User: The surface this minibinder covers is a stretch of helices and adjoining loops on a HEPN domain-containing protein from Synechococcales.

Target sequence: MLDPDLFDEATWGFHVQQATEKALKAWMSALERDYPRTHDLALLGQLIIDGGGDPTPFQSLENFTPFGARLRYDDEPEVLNLDRAAWNQLCADLLEQVASLIP

Starting binder: MKKKERLKIIKKLLKEIRDEIKEFRKEVKKEIKAIKKIIKKLKHHHHHHHHHKKIKDLEKILEKLQAAYRSLYKKEKLLDKIIDRFDKAA

The predicted pose of the binder on its target:
């Protein structure tokens, strides 16, 4: 019998991390700033602050950095006791924020 | 960097996000199909009251996966719309 999280946390976390990372990089580009090659979501958030953006509403998405920094948290993926629907919505809200920066 | 180059970078990143969401949605759909198959077998194989808790637990998982699928589909369509706006703006 399969676990209730049949779709494992590492795979879901990786997709959330990748989507968040790329959205933050698009935000950096909209601020006319270059971005580093990194999976560190907190670093990207700080760089947005430095560029005059306010990523505070999305700060909790930084919890997903481990899923991307190690390509697949190899040994023991951190189990997030999270409502996946809520986190998916926060990521969608970030995408709408980024879209709003473009006329 | 020039405005046109910056817009290309943003569009490329948005397309990559859309593709990742689409792949994720496909994985969720595979899980939905697997859970439905298990529920069907449990309901047809024996007395319902023998496995009511198992079936109920699996139906809760299925509801969560279906909600995730709908959420991912909405995000995919939102990104399609945003990307289309970039094509028209460029």

How do they fit together?

Expert: All structures and binding outcomes here are computed, not measured. The binder's first helix lays Ile10, Leu13 and Ile17 along the target helix spanning Ala19 to Ala30, while its Glu16 and Glu20 form salt bridges with target Lys22. Its second helix covers target Ala92 to Ile102. Each variant is compared with the parent sequence, the best design so far.

User: Does the binder change Glu31→Trp impair binding?

Expert: No, predicted binding is left intact. This first-helix position trades target Leu6 for Leu2 and Phe7, apparently an even exchange, so the parent sequence stays.

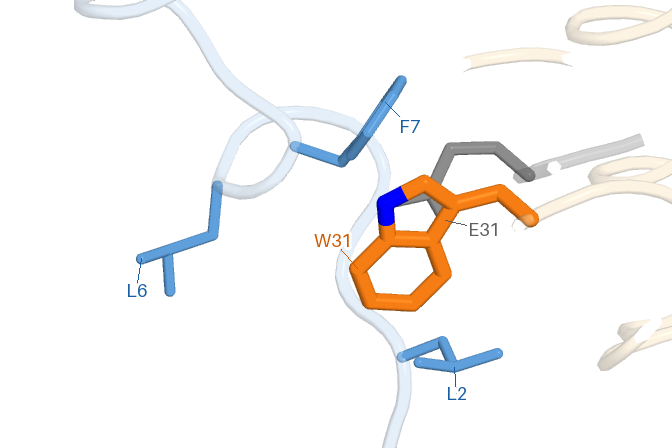
Glu31→Trp beside target Leu2, Leu6 and Phe7, with the old side chain gray, the new one orange and target residues blue. Dashes in these pictures mark polar contacts in a single prediction; only those that persist from model to model count as bonds in the text.

User: How do Leu13→Val, Glu27→Ser and Ile38→Val look for binding?

Expert: Poor; predicted binding deteriorates. All three shorten first-helix side chains that touch the target: Leu13 around Ala26, Glu27 at Phe7 and Ile38 at Leu2. Lost packing is plausible, but the variant cannot be placed reliably.

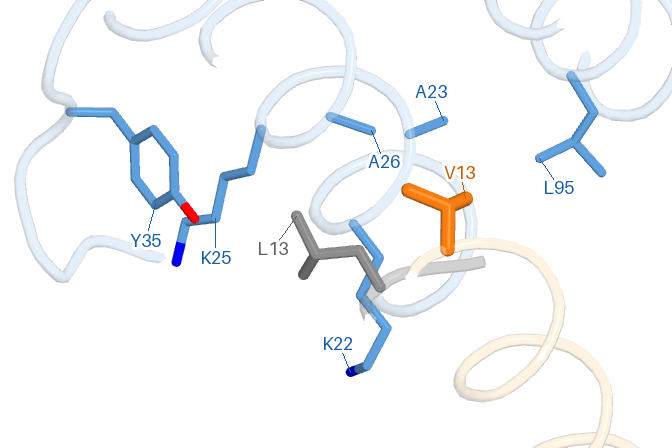
Leu13→Val near target Lys22, Lys25, Ala26 and Tyr35.

User: Say whether Glu20→Thr, Glu27→Met and Glu31→Trp hurt or help.

Expert: They hurt in the prediction, leaving the binder's position uncertain. Trp31 is tolerated alone, so suspicion falls on the others or the combination. Threonine cannot keep Glu20's salt bridge to target Lys22.

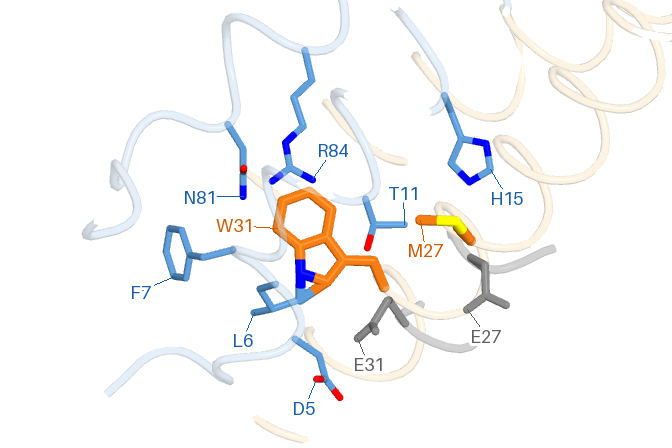
Glu31→Trp and Glu27→Met near target Leu6, Phe7, His15 and Arg84.

User: Do Leu13→Tyr, Glu27→Trp and Ile61→Met impair binding?

Expert: Yes, modelled binding is impaired. Large rings may crowd the target near Ala26 and Phe7, while second-helix Ile61 originally touches target Pro4. Without a dependable structure, the cause stays open.

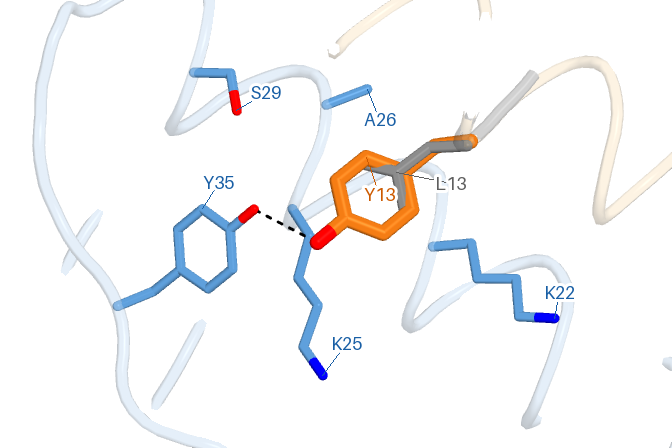
Leu13→Tyr near target Lys22, Ala26 and Tyr35.

User: How do Arg6→Glu, Ile10→Met and Ile17→Leu look?

Expert: Poor; computed binding declines, and no clear arrangement emerges. Binder Arg6 lies against target Glu32, which could repel a glutamate, and both isoleucines cover target alanines, where shape probably matters. These effects cannot be separated.

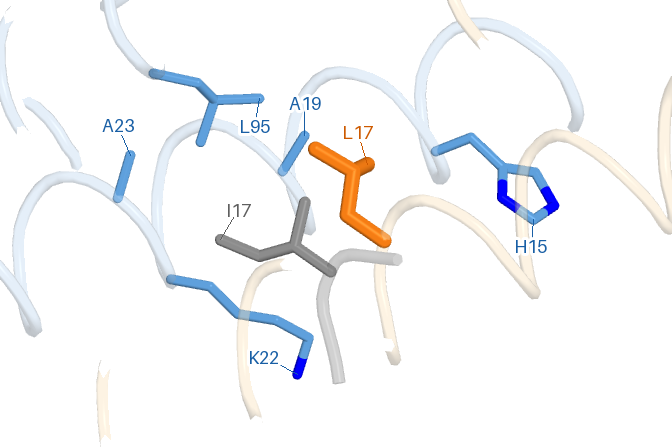
Ile17→Leu near target Ala19, Ala23 and Leu95.

User: Do Glu31→Tyr, Leu78→Lys and Phe86→Leu hurt or help?

Expert: Neither, by prediction. Tyr31 touches target Phe7 instead of Leu6. On the second helix, Lys78 adds a salt bridge to target Glu96, Leu86 still meets target Ile102, and Arg85 gains a hydrogen bond to the target's Ala99 backbone. The new bonds bring no evident net benefit, so the parent sequence stays.

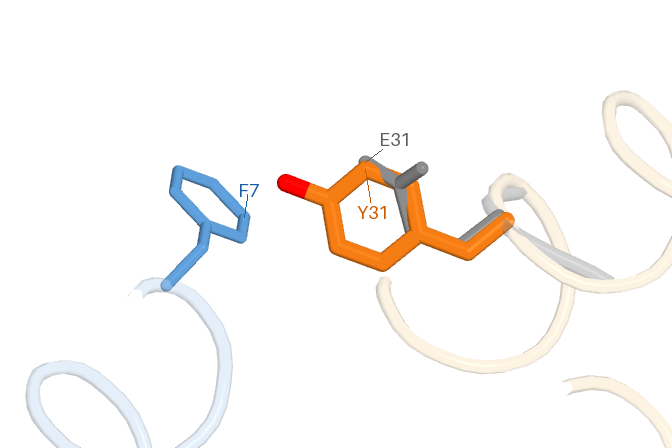
Glu31→Tyr beside target Phe7, with the designs superimposed.

User: Does Ile10→Leu alone impair binding?

Expert: Yes, predicted binding suffers, and the binder has no trustworthy placement. Its Ile10 nestles among target Ala26, Ser29, Ala30 and Ile102. Leucine is equally large and similarly hydrophobic, suggesting that the branching itself matters.

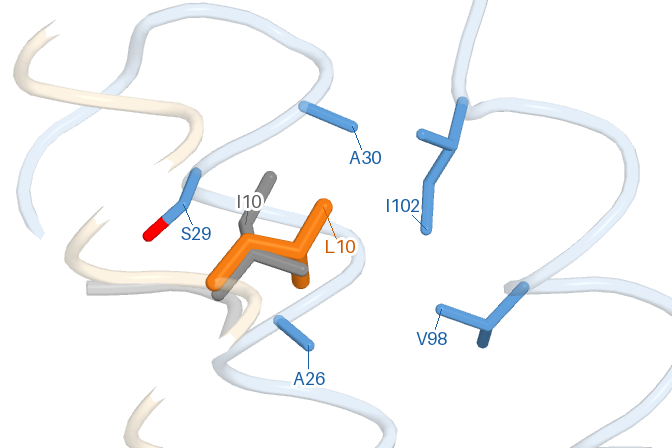
Ile10→Leu near target Ala26, Ser29, Ala30 and Ile102.

User: How do Ile10→Phe, Glu20→Asp and Glu31→Leu look?

Expert: Poor; modelled binding deteriorates. Phenylalanine may overfill the site by target Ala26, and the shorter aspartate may struggle to reach target Lys22. The structure is too uncertain to confirm either idea.

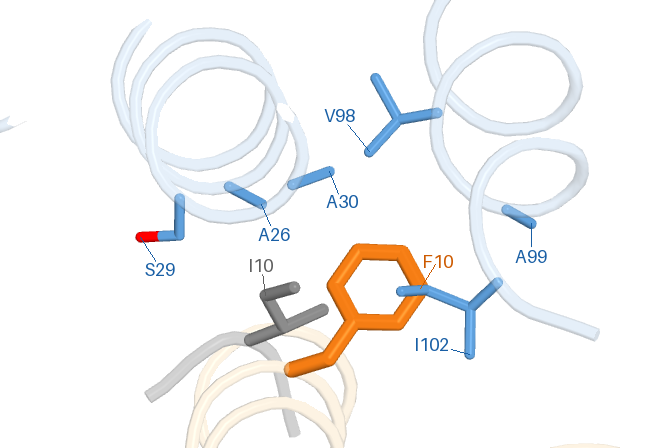
Ile10→Phe near target Ala26, Ala30 and Ile102.

User: Say whether Ile10→Glu, Ile17→Met and Arg85→His hurt or help.

Expert: They hurt predicted binding, with the new contacts unresolved. Glu10 would bring charge into a largely nonpolar site, and Met17 alters the shape facing target Ala19 and Ala23. Binder Arg85 only grazes target Ala99, though no single change can be blamed.

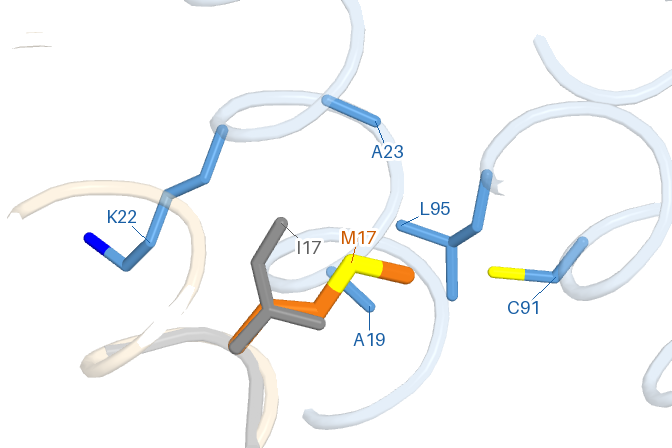
Ile17→Met near target Ala19, Ala23 and Leu95, with the designs superimposed.

User: Does Leu13→Met impair binding?

Expert: Yes, binding is expected to weaken, and no convincing fit appears. Binder Leu13 sits among target Lys22, Lys25, Ala26 and Tyr35. Flexible, unbranched methionine may fill that space less well despite being hydrophobic.

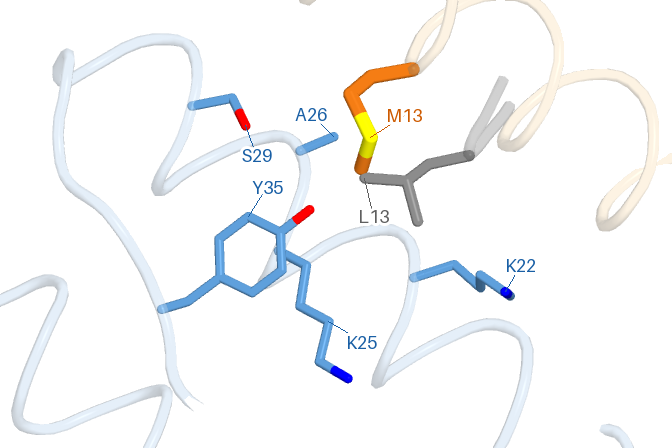
Leu13→Met near target Lys22, Lys25, Ala26 and Tyr35.

User: How does Leu13→His look?

Expert: Poor; computed binding drops, and the placement is doubtful. A polar ring probably suits the target's alanine and the hydrocarbon stems of its lysines less well than leucine does.

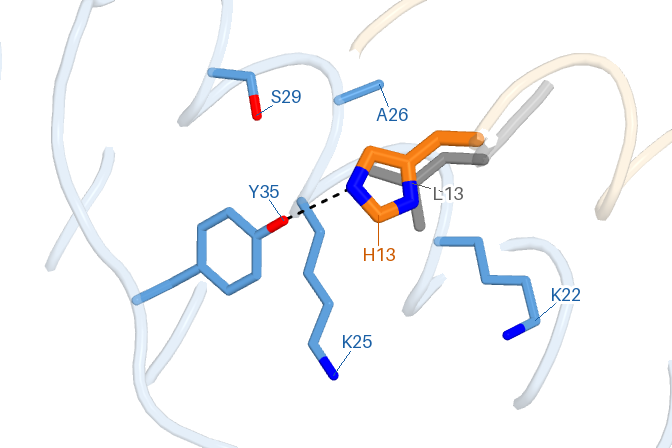
Leu13→His near target Lys22, Lys25, Ala26 and Tyr35.

User: Say whether Phe24→Gln hurts or helps.

Expert: It helps greatly in the prediction, and this variant becomes the parent sequence. First-helix Phe24 rests against target Phe7, Trp12 and His15. Glutamine leaves Phe7, keeps the others and hydrogen-bonds to the His15 backbone, which a phenyl ring cannot do. Binder Glu23, Ile61 and Ala68 also gain contacts with target His15, Phe7 and Arg84 respectively, suggesting that the slimmer side chain lets both helices settle.

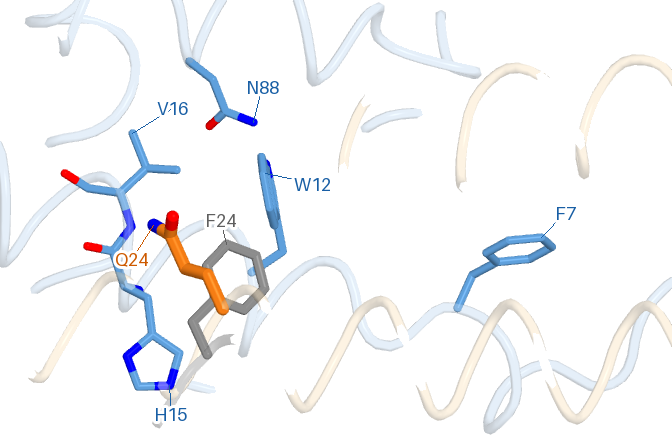
Phe24→Gln near target Phe7, Trp12 and His15.

User: Does Lys64→Leu impair binding?

Expert: No, predicted binding is about the same, and the parent sequence stays. Second-helix Lys64 only brushes target Asn81, and leucine finds no lasting partner. Gains and losses elsewhere seem to cancel, with binder Lys75, for example, exchanging target Asn88 for Leu95.

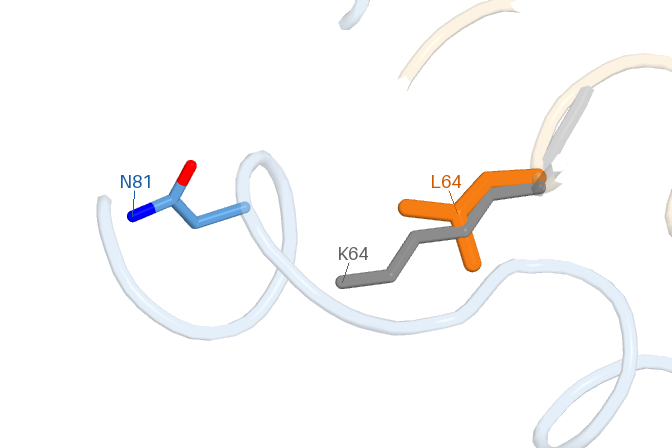
Lys64→Leu near target Asn81.

User: How does Gln24→Met look?

Expert: Poor; modelled binding deteriorates. Methionine touches target His15 and Val16 but loses Trp12 and the backbone hydrogen bond. Binder Arg6, Ile10 and Leu58 lose contacts too. Since phenylalanine also trails glutamine, the polar amide seems to matter beyond its size.

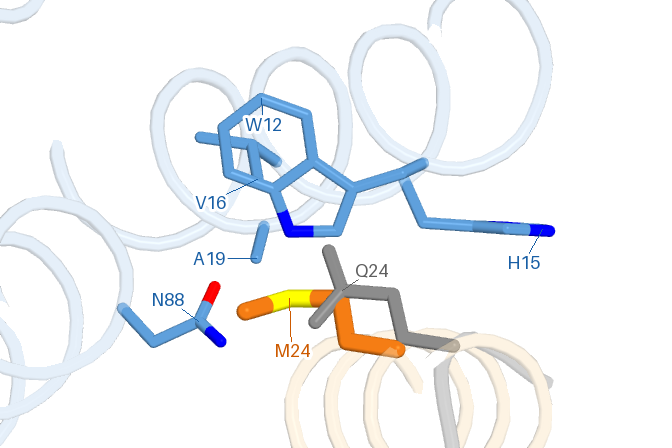
Gln24→Met near target Trp12, His15 and Val16.

User: Do Arg6→His, Glu59→Lys and Lys75→Ile hurt or help?

Expert: They help predicted binding, and all three enter the parent sequence. His6 gives up arginine's salt bridge to target Asp34 and hydrogen bond to the Glu32 backbone, but hydrogen-bonds to target Ser29 and lies against Glu32 and Arg33. On the second helix, Ile75 keeps target Asn88 and Ala92 while leaving Cys91, and position 59 has no stable contact either way. Binder Gln24 gains a hydrogen bond to target Trp12, while binder Ala34 leaves target Leu6. The credit belongs to the combination.

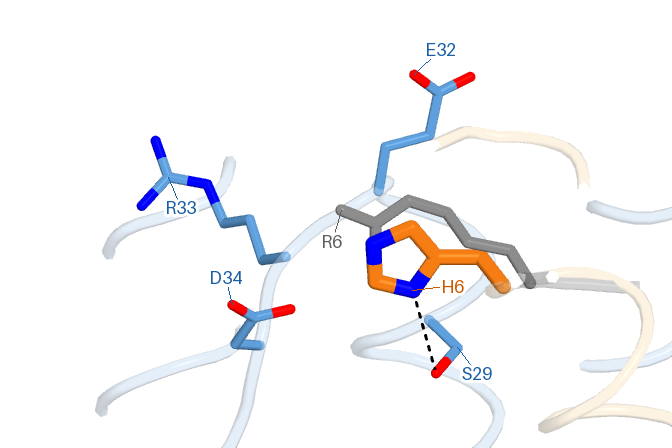
Arg6→His near target Ser29, Glu32, Arg33 and Asp34.

User: Do Met1→Pro, Glu23→Lys and Glu31→Gln impair binding?

Expert: Yes, computed binding is impaired. Binder Glu31 by now touches target Phe7, hydrogen-bonds to the Asp8 backbone and pairs with Arg84, whereas neutral glutamine only skims that area. Lys23 loses target His15, and Pro1 loses a marginal contact. The hydrogen bonds to target Ser29 and Trp12 also vanish, though binder Ser71 gains target Asn88. Losing the acids may be responsible, but neither change is isolated.

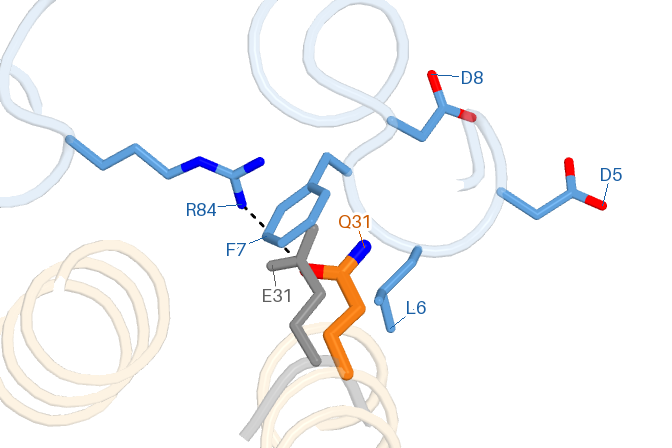
Glu31→Gln near target Phe7, Asp8 and Arg84.

User: How does Leu13→Val look on its own?

Expert: Poor; predicted binding weakens. Valine keeps target Lys22 but loses Lys25 and Ala26, probably because it is too short. Binder His6 also loses its hydrogen bond to target Ser29.

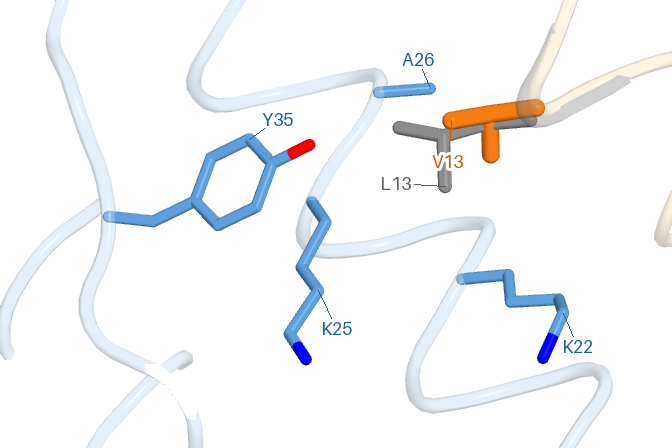
Leu13→Val near target Lys22, Lys25 and Ala26.

User: Which design is best overall, and what does this target want?

Expert: The best carries Arg6→His, Phe24→Gln, Glu59→Lys and Lys75→Ile. It is predicted to bind far better than the start, with a confidently modelled interface.

Final binder: MKKKEHLKIIKKLLKEIRDEIKEQRKEVKKEIKAIKKIIKKLKHHHHHHHHHKKIKDLKKILEKLQAAYRSLYKIEKLLDKIIDRFDKAA

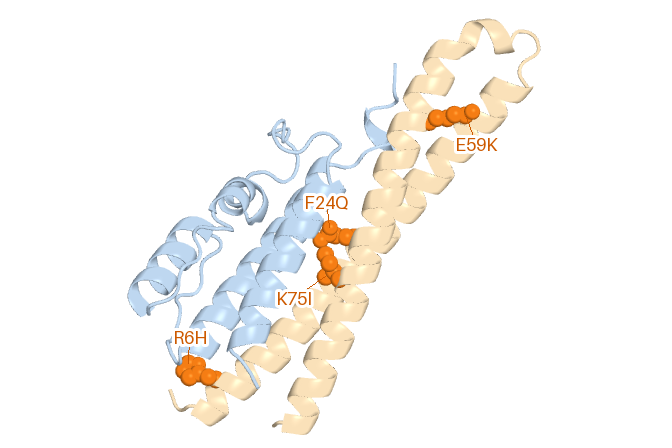
The final complex, with the target pale blue, the binder pale orange and side chains that differ from the start as orange spheres.

The predictions favor a precisely shaped hydrophobic stripe on the binder's first helix: Ile10, Leu13 and probably Ile17, which is only changed alongside other residues. Even conservative replacements at 10 and 13 fare worse.

They also favor polar partners around that stripe, most clearly Gln24 against target Trp12 and His15. Less direct evidence supports His6 by target Ser29, Glu20 by target Lys22 and Glu31 by target Arg84, although position 31 accepts aromatic rings in the starting design. The second helix adds nonpolar packing through Ile75, Leu78, Leu79, Ile82 and Phe86, and appears more tolerant at the positions tried.

On these predictions, a designer should avoid reshaping the stripe, putting polarity into it, stripping the neighboring acids, or placing a hydrophobic side chain at position 24.